# Side-chain changes in a minibinder against a Leptospiraceae nucleotidyltransferase domain-containing protein

Target sequence: MIIQEIQNIIYKKQDEIQILCQKYHIESLRIFGSAIRKDFTMNSDIDLLVEFKKEKIPGFIGFIKIQNEISKIFERHVDLNTPEDLHDFFKEKVNKEAERIYVAA

Starting binder, 77 residues: NEEEKVREEVKALLEYFAREREELKRDGESLDYLIRELKRMQRKIIRKIRRRLPDSDELIREIRERFSPLMELFKRQ

In silico complex, binder last:
């Protein structure tokens, strides 16, 4: 379960998250990692798993731009990841624990 | 081809990081976040290459060599 501090940010900023995800053609956005496992600290990044709509996948610079904009919404650094970015060992665990914060209609 | 697309994107990415570094220095800002991002992007790019391009050791070495000058520059802070 997402820790309360991060849940509050998601609730407060859900319109901004939706607008950003629509702007960048995001199919789904999920949260995982320390914000779920309750080992979150003041220095923790927020780990997000993003899936883009087919043929709308950004290049490297576009990806960083999206990550920076999401970080501004969360007021904390976000480590944005695609499924391809995940180590195979962690891929199944992340898929099981990750919680959805946005899905395209 | 795929290797050339990766080289072009890496070149553009490193130019982006070099510009961001100069802006942060000019404004007197910390480089810590940018250093972490540079290392994180290098790791993600190498993982992507290994997954999609078999026999990619030479490309990976080339990518590491391209990142190295900027990483050394950041370490001097």
């Amino acid at each position: 379960m997402i820790i309360q501090e991060i849940q509050n940010i998601i609730y407060k900023k859900q319109d901004e998250i939706q607008i950003l995800c629509q702007k960048y053609h995001i199919e789904s956005l999920r949260i995982f990692g320390s914000a779920i496992r309750k080992d979150f600290t003041m220095n923790s990044d927020i780990d997000l798993l993003v899936e883009f709509k087919k043929e709308k996948i950004p290049g490297f610079i576009g990806f960083i731009k999206i990550q920076n904009e999401i970080s501004k919404i969360f007021e904390r650094h976000v480590d944005l990841n695609t499924p391809e970015d995940l180590h195979d060992f962690f891929k199944e665990k992340v898929n099981k624990e990750a919680e959805r914060i946005y899905v395209a209609a | 081809n795929e290797e050339e697309k990766v080289r072009e994107e890496v070149k553009a990415l490193l130019e982006y990081f070099a510009r961001e570094r100069e802006e942060l220095k000019r404004d007197g800002e910390s480089l810590d976040y940018l250093i972490r991002e540079l290392k994180r992007m290098q790791r993600k790019i190498i993982r992507k290459i290994r997954r999609r391009l078999p026999d990619s050791d030479e490309l990976i070495r080339e990518i590491r060599e391209r990142f190295s000058p900027l990483m050394e520059l950041f370490k001097r802070q």

The site on this nucleotidyltransferase domain-containing protein had a hydrophobic helical patch (F60, I61, F63, I64), a polar edge (Q67, N68, H77) and a spread of acids (D45, D79, E84, D85, D88). Binder helix 1 lay against the patch, while helix 2 covered part of it and met the acids with arginines and lysines.

All structures and effects on binding here were calculated, with no experiment behind them. Each mutant was built on and compared with the template, meaning the best design up to that point.

## Y33→R/R36→H/R47→Y/R52→Y

Predicted binding after Y33→R/R36→H/R47→Y/R52→Y was far weaker, with no reliable placement on the target. In the template, binder Y33 hydrogen-bonded to target N68, while binder R36, R47 and R52 engaged target D45, D85 and E84, respectively. Removing so much positive charge opposite acids plausibly hurt, though no single change could be blamed.

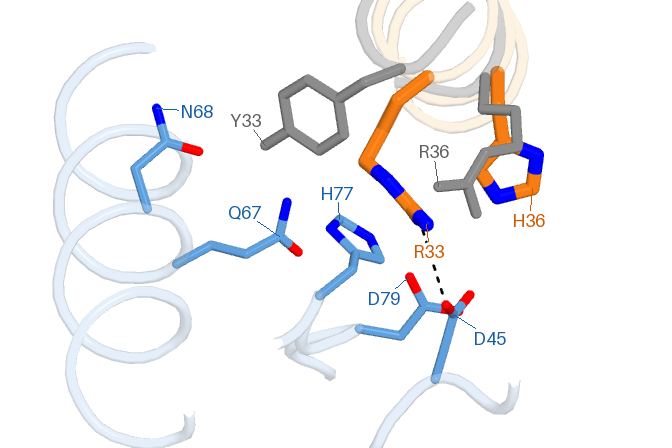
Y33→R and R36→H near target D45, N68 and H77, with old side chains gray, new ones orange and target residues blue. In every panel, a dashed line is a polar contact in that particular model; the discussion ignores those that don't recur across predictions.

## L24→A/Y33→R/R51→K

The computed consequence of L24→A/Y33→R/R51→K was greatly strengthened binding, and this became the template. Binder R33 still rested on target H77, and the hydrogen bond to target N68 now came from binder Y16. Binder K51 kept the arginine's bonds to target D88 and the E84 and L86 backbone, despite lying near positive K91. Position 24 made no lasting contact either way.

Binder L13 gained target I61, while binder F17 and M41 lost target I64 and F60, respectively. These shifts did not obviously explain so large a gain.

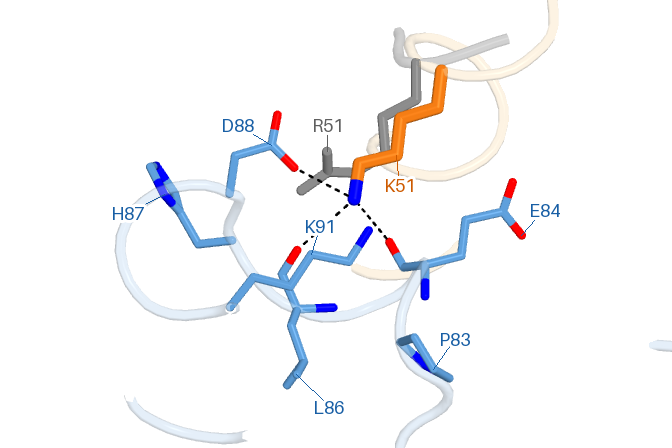
R51→K near target E84, L86, D88 and K91.

## K44→N

K44→N was flagged for a large predicted loss of affinity, and the model could not settle on a complex. Binder K44 had paired with target D79, hydrogen-bonded to the L80 backbone and lain against D85. Asparagine is shorter and neutral, so it probably could not reach or satisfy this acidic spot.

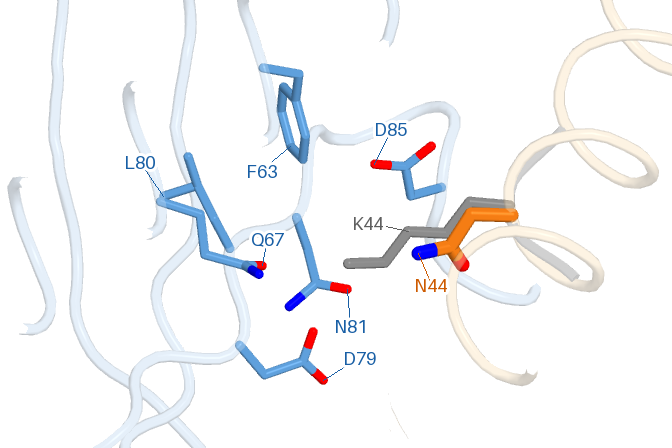
K44→N laid onto the template's pose, near target D79, L80 and D85.

## V10→I/L13→R/R40→I

Modelled binding for V10→I/L13→R/R40→I seemed far below the template's, and the docking was uncertain. Binder V10 and L13 had covered target F60, with L13 also touching I61, while binder R40 bridged target D45 and D79. The mutant put a charge on the hydrophobic patch and a hydrocarbon between acids, either of which could be costly.

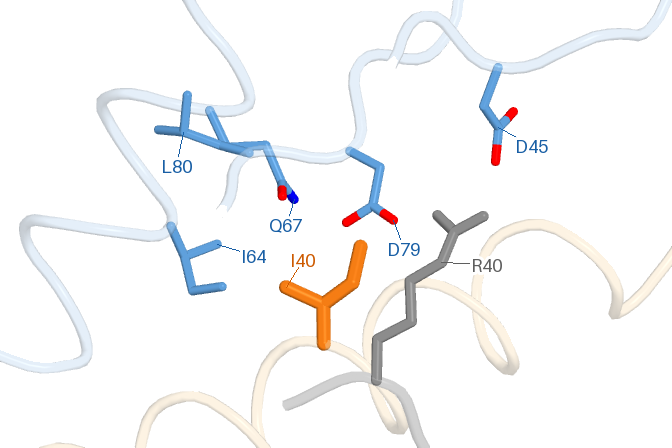
R40→I near target D45 and D79.

## E9→R/Y16→L/E37→D

When E9→R/Y16→L/E37→D was introduced, the predicted complex was much weaker and poorly defined. Binder E9 had leaned on target F60, and binder E37 only grazed target Q67 and H77. Binder Y16 had combined packing on target I61 and I64 with a hydrogen bond to N68. Leucine cannot make that bond, which may have been part of the cost.

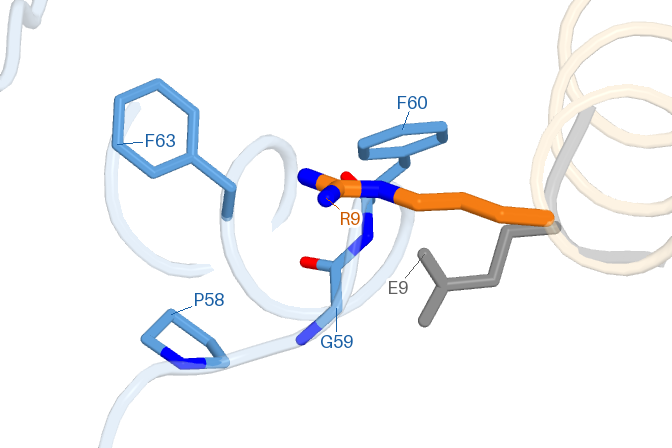
E9→R laid onto the template's pose, near target G59 and F60.

## E9→I/V10→I/R33→D/R40→K

Binding after E9→I/V10→I/R33→D/R40→K was expected to be much weaker, and no trustworthy arrangement emerged. The isoleucines replaced binder residues touching target F60, and D33 brought an acid toward an already acidic surface. Lysine kept the charge at binder position 40 but lacks arginine's broad guanidinium group, which may be better at spanning target D45 and D79.

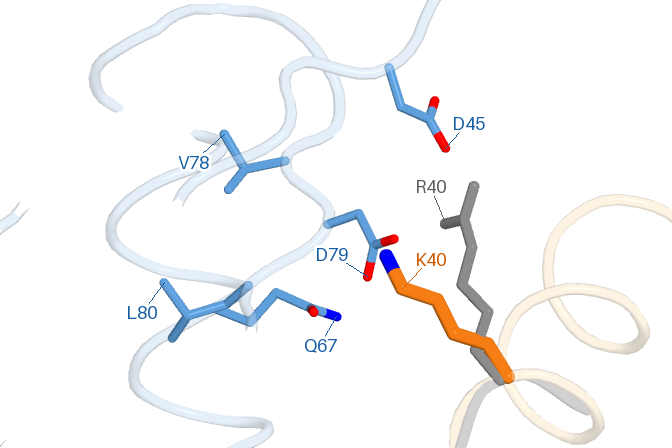
R40→K laid onto the template's pose, near target D45 and D79.

## E9→P/R33→E/K44→F

The modelled consequence of E9→P/R33→E/K44→F was severely weakened binding, with the binder's position left unresolved. Proline could have disrupted helix 1 beside target F60, and E33 reversed the charge next to target H77. Phenylalanine at binder position 44, like asparagine earlier, could not form the salt bridge to target D79.

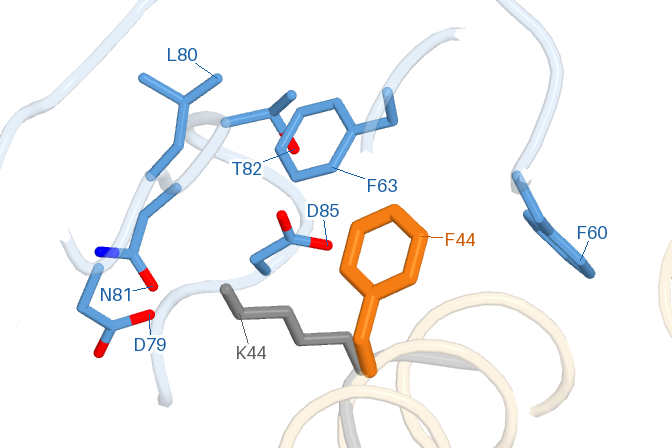
K44→F laid onto the template's pose, near target D79, L80 and D85.

## R47→Y

R47→Y drew a flag for a large computed drop in affinity. Binder R47 had hydrogen-bonded to the target D85 backbone and lain against D85 and H87. The tyrosine instead packed on target E84 and bonded to its backbone.

The effect spread along helix 2: binder R40 lost target D45, binder K44 lost target D79 and L80, and binder E37 came near the like-charged target D79. New contacts from binder F17 to target I64 and binder R40 to target Q67 did not make up for this. R47 therefore appeared to help hold the helix in register.

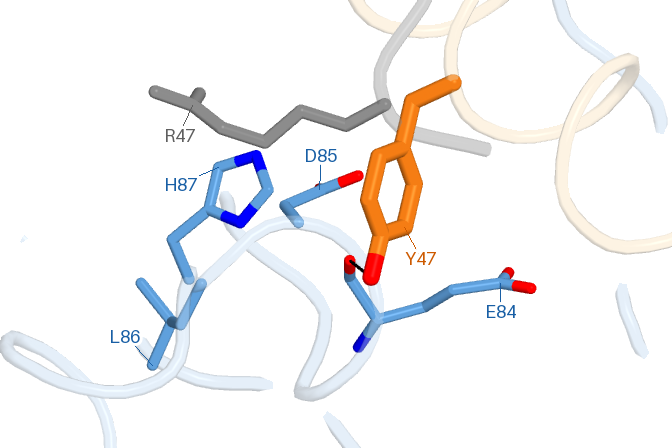
R47→Y near target E84, D85 and H87.

## R33→K/R36→K/R40→E

Predicted binding strength for R33→K/R36→K/R40→E was far lower than for the template, and no convincing complex formed. The lysines preserved positive charge near target H77 and D45. Binder E40, however, put a carboxylate where arginine had joined target D45 and D79, making repulsion the likeliest explanation.

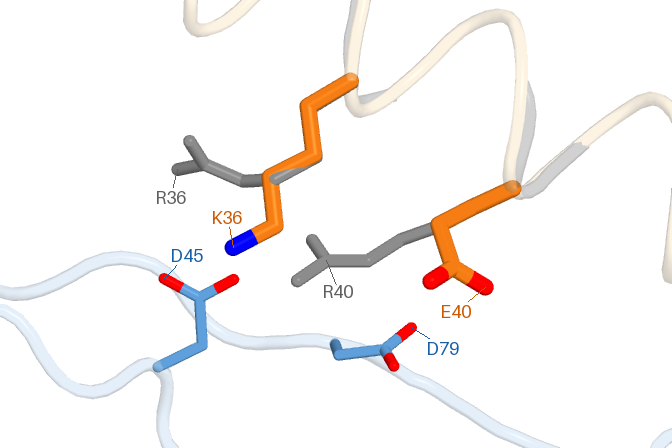
R40→E and R36→K laid onto the template's pose, near target D45 and D79.

## K48→R

With K48→R, the modelled complex was tighter, and the change was carried forward. Binder K48 had only packed against target F60 and E84, whereas arginine formed a salt bridge with D85, probably helped by its longer reach. Binder M41 also picked up target F63, and binder K51 gained packing on target E84 while losing its bond to the L86 backbone.

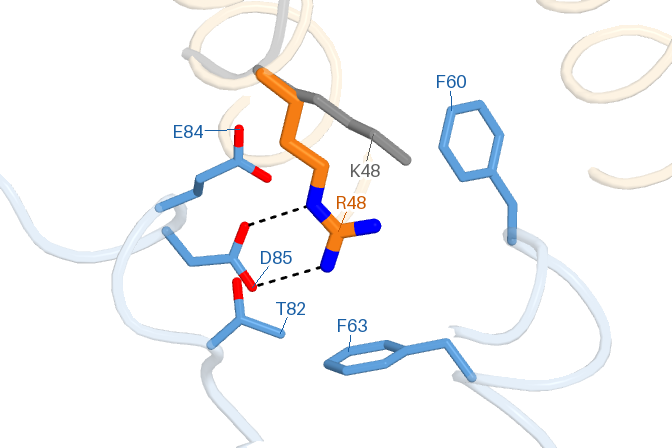
K48→R near target F60, E84 and D85.

## L13→I/R33→G/R48→G/R52→K

Computed binding after L13→I/R33→G/R48→G/R52→K was far weaker, without a dependable binding mode. The glycines removed the side chains touching target H77 and D85 and may have loosened helix 2. The milder changes, at binder L13 on target F60 and I61 and binder R52 on target E84, could not be judged separately.

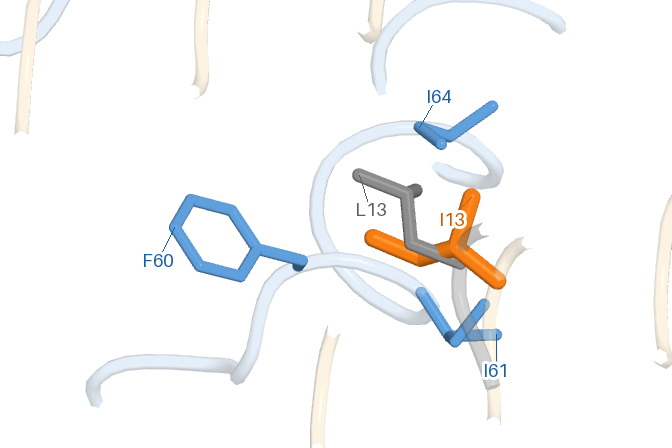
L13→I near target F60, I61 and I64.

## L13→A/R36→F/M41→Y

The predicted consequence of L13→A/R36→F/M41→Y was sharply weakened binding and an ill-defined complex. Alanine offered less cover for target F60 and I61, and phenylalanine could not pair with target D45. Flexible binder M41 had fitted against target F63 and I64, where a rigid tyrosine ring may have been too bulky.

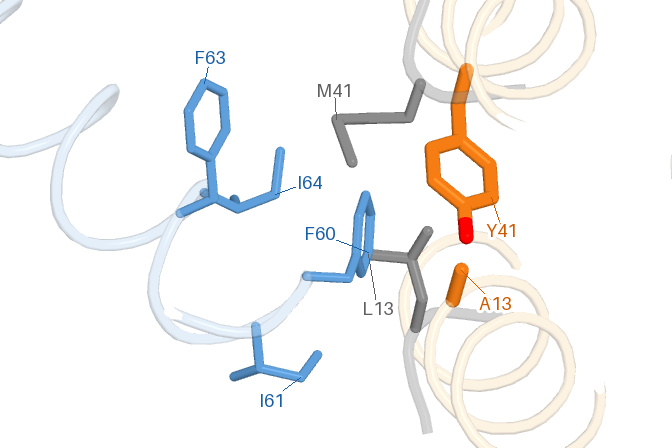
M41→Y and L13→A near target F60, I61, F63 and I64.

## E37→Y/I45→R/R47→A/R48→V

E37→Y/I45→R/R47→A/R48→V was flagged for a large predicted affinity loss, and its placement was unreliable. Binder E37 had hydrogen-bonded to target Q67, and binder I45 had rested on target F60. Besides replacing both, the mutant removed the arginines holding target D85, so the hydrophobic and acidic parts of the site probably both suffered.

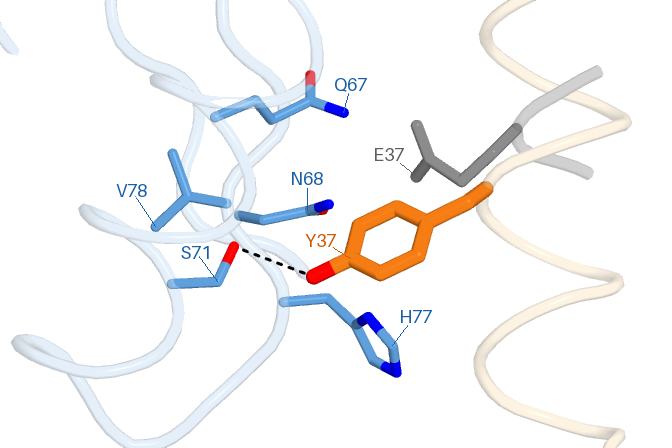
E37→Y near target Q67, N68 and H77.

## E9→Q/L13→F/K44→R/I45→V

Modelled binding for E9→Q/L13→F/K44→R/I45→V seemed far weaker than the template's, with no clear docking. Each change was fairly conservative, but binder positions 9, 13 and 45 all touched target F60, so its surroundings were reshaped from several sides. Arginine kept the charge at binder position 44, yet might not fit as lysine did between target D79, L80 and D85.

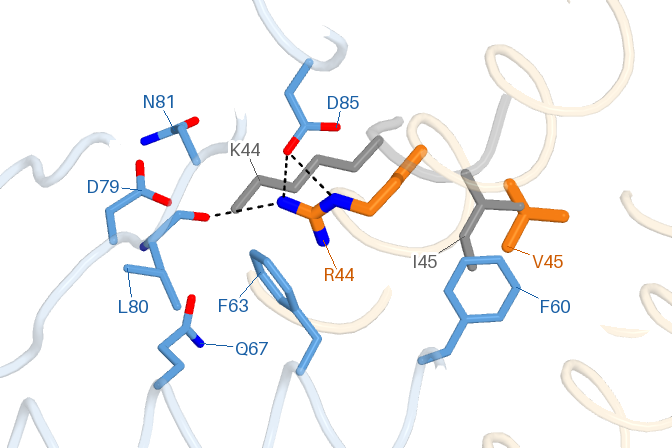
K44→R and I45→V laid out near target F60, D79, L80 and D85.

## V6→A/L13→A/R52→F

When V6→A/L13→A/R52→F was introduced, the computed complex was much weaker and its geometry uncertain. Binder V6 had only brushed target F60. Shrinking binder L13 on the hydrophobic patch and removing binder R52's salt bridge to target E84 were the more plausible costs.

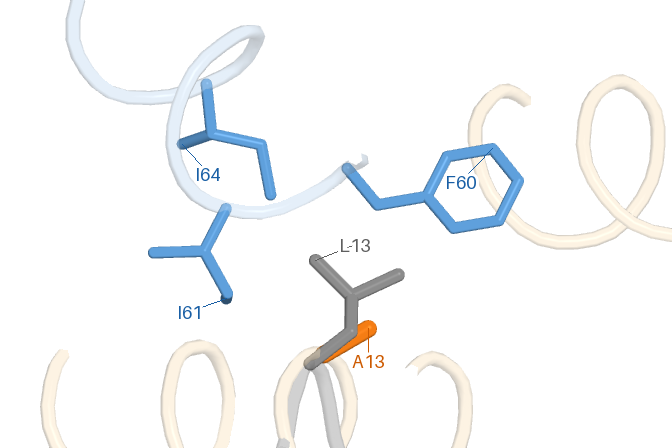
L13→A near target F60, I61 and I64.

## E8→R/R36→I/E37→Q/E72→A

Predicted binding after E8→R/R36→I/E37→Q/E72→A was stronger, and this mutant became the template. Binder E37 had bonded to target Q67 but sat near the like-charged D45, whereas neutral Q37 bonded to target N68. Binder I36 made no lasting contact, and binder R33 took over the salt bridge to target D45. Binder E9 gained a hydrogen bond to the target F60 backbone, and binder M41 regained F60.

Positions 8 and 72 stayed off the interface. Less negative charge facing an acidic target may have helped, but none of these changes was tested alone.

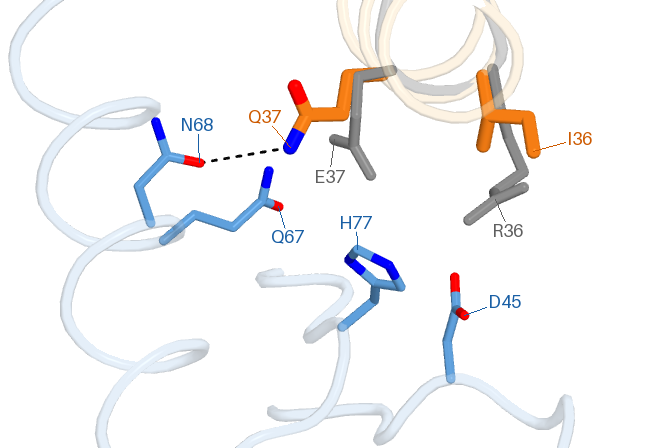
E37→Q and R36→I near target D45, Q67 and N68.

## N1→S/K25→L/S56→P

The computed consequence of N1→S/K25→L/S56→P was essentially preserved binding, and the template stayed. None of these binder positions held the target before or after. Binder E9 lost its bond to the target F60 backbone and binder R47 its packing on target D85, apparently at little cost.

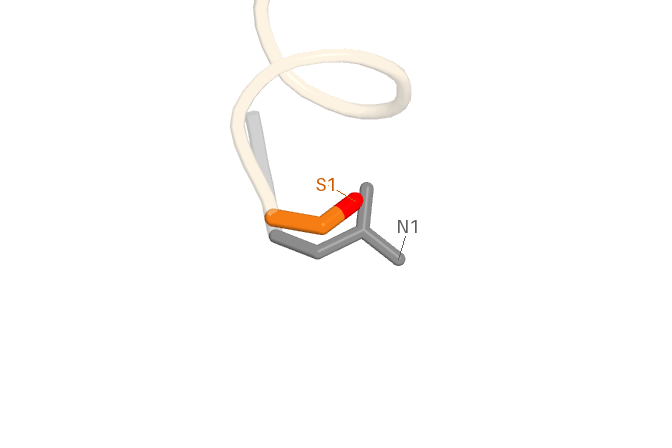
N1→S, with no target residue close enough to draw.

## R76→Q

R76→Q was flagged as making little difference to predicted affinity and was not kept. This binder position on helix 3 had no stable contact as either residue, suggesting that positive charge mattered little away from the site.

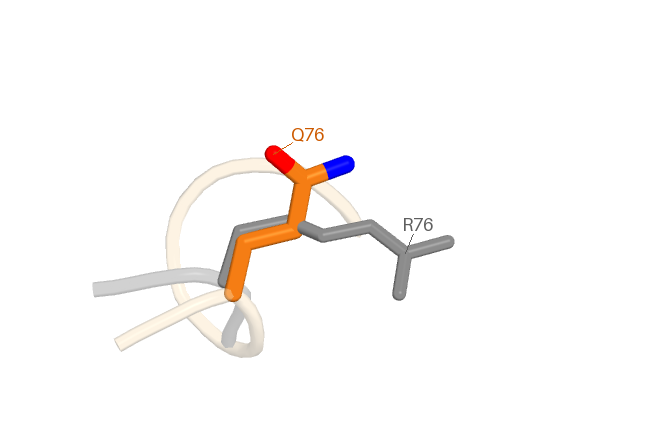
R76→Q, with no target residue within drawing range.

## R19→E

Modelled binding for R19→E seemed level with the template's, which was retained. Neither side chain at this helix 1 position engaged the target, which probably explains why even a charge reversal was tolerated.

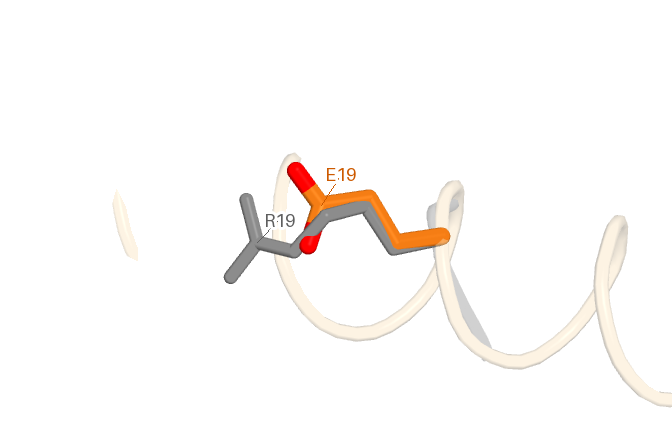
R19→E, with no target residue nearby to show.

## The resulting design and what the target wants

The best design carried E8→R/L24→A/Y33→R/R36→I/E37→Q/K48→R/R51→K/E72→A. It had a confidently modelled interface and was predicted to bind far better than the starting binder.

Final sequence: NEEEKVRREVKALLEYFAREREEAKRDGESLDRLIIQLKRMQRKIIRRIRKRLPDSDELIREIRERFSPLMALFKRQ

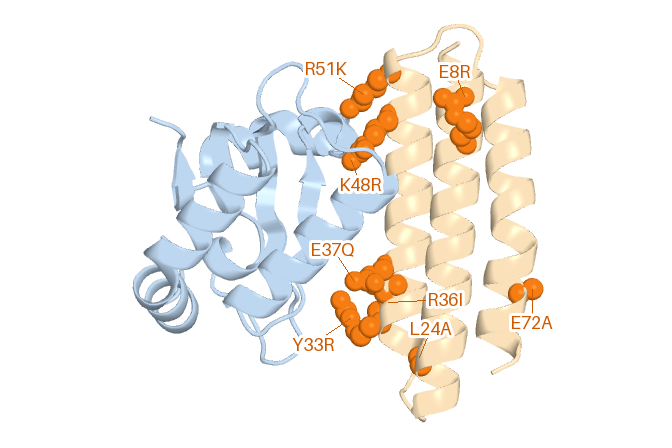
The whole final complex, with the target pale blue, the binder pale orange and side chains that differ from the start as orange spheres.

The predictions favored hydrophobic cover over target F60, I61, F63 and I64, supplied by binder V10, L13, Y16, M41 and I45, with E9 beside F60. At the polar edge, they favored hydrogen-bonding side chains, binder Y16 and neutral Q37, for target N68.

Across the acids, they favored long, positive side chains on helix 2: binder R33 for target D45, R40 for D45 and D79, K44 for D79, R47 and R48 for D85, K51 for D88 and R52 for E84. Single changes gave the clearest evidence, supporting K44 over asparagine, R47 over tyrosine and R48 over lysine. Binder R36 was dispensable in a design where R33 reached target D45.

The predictions argued against acids or short neutral residues in that basic row, charged replacements on the hydrophobic patch, resizing L13, and proline or glycine in the contacting helices. Most of those warnings came from combined changes, so they are less certain for any one position.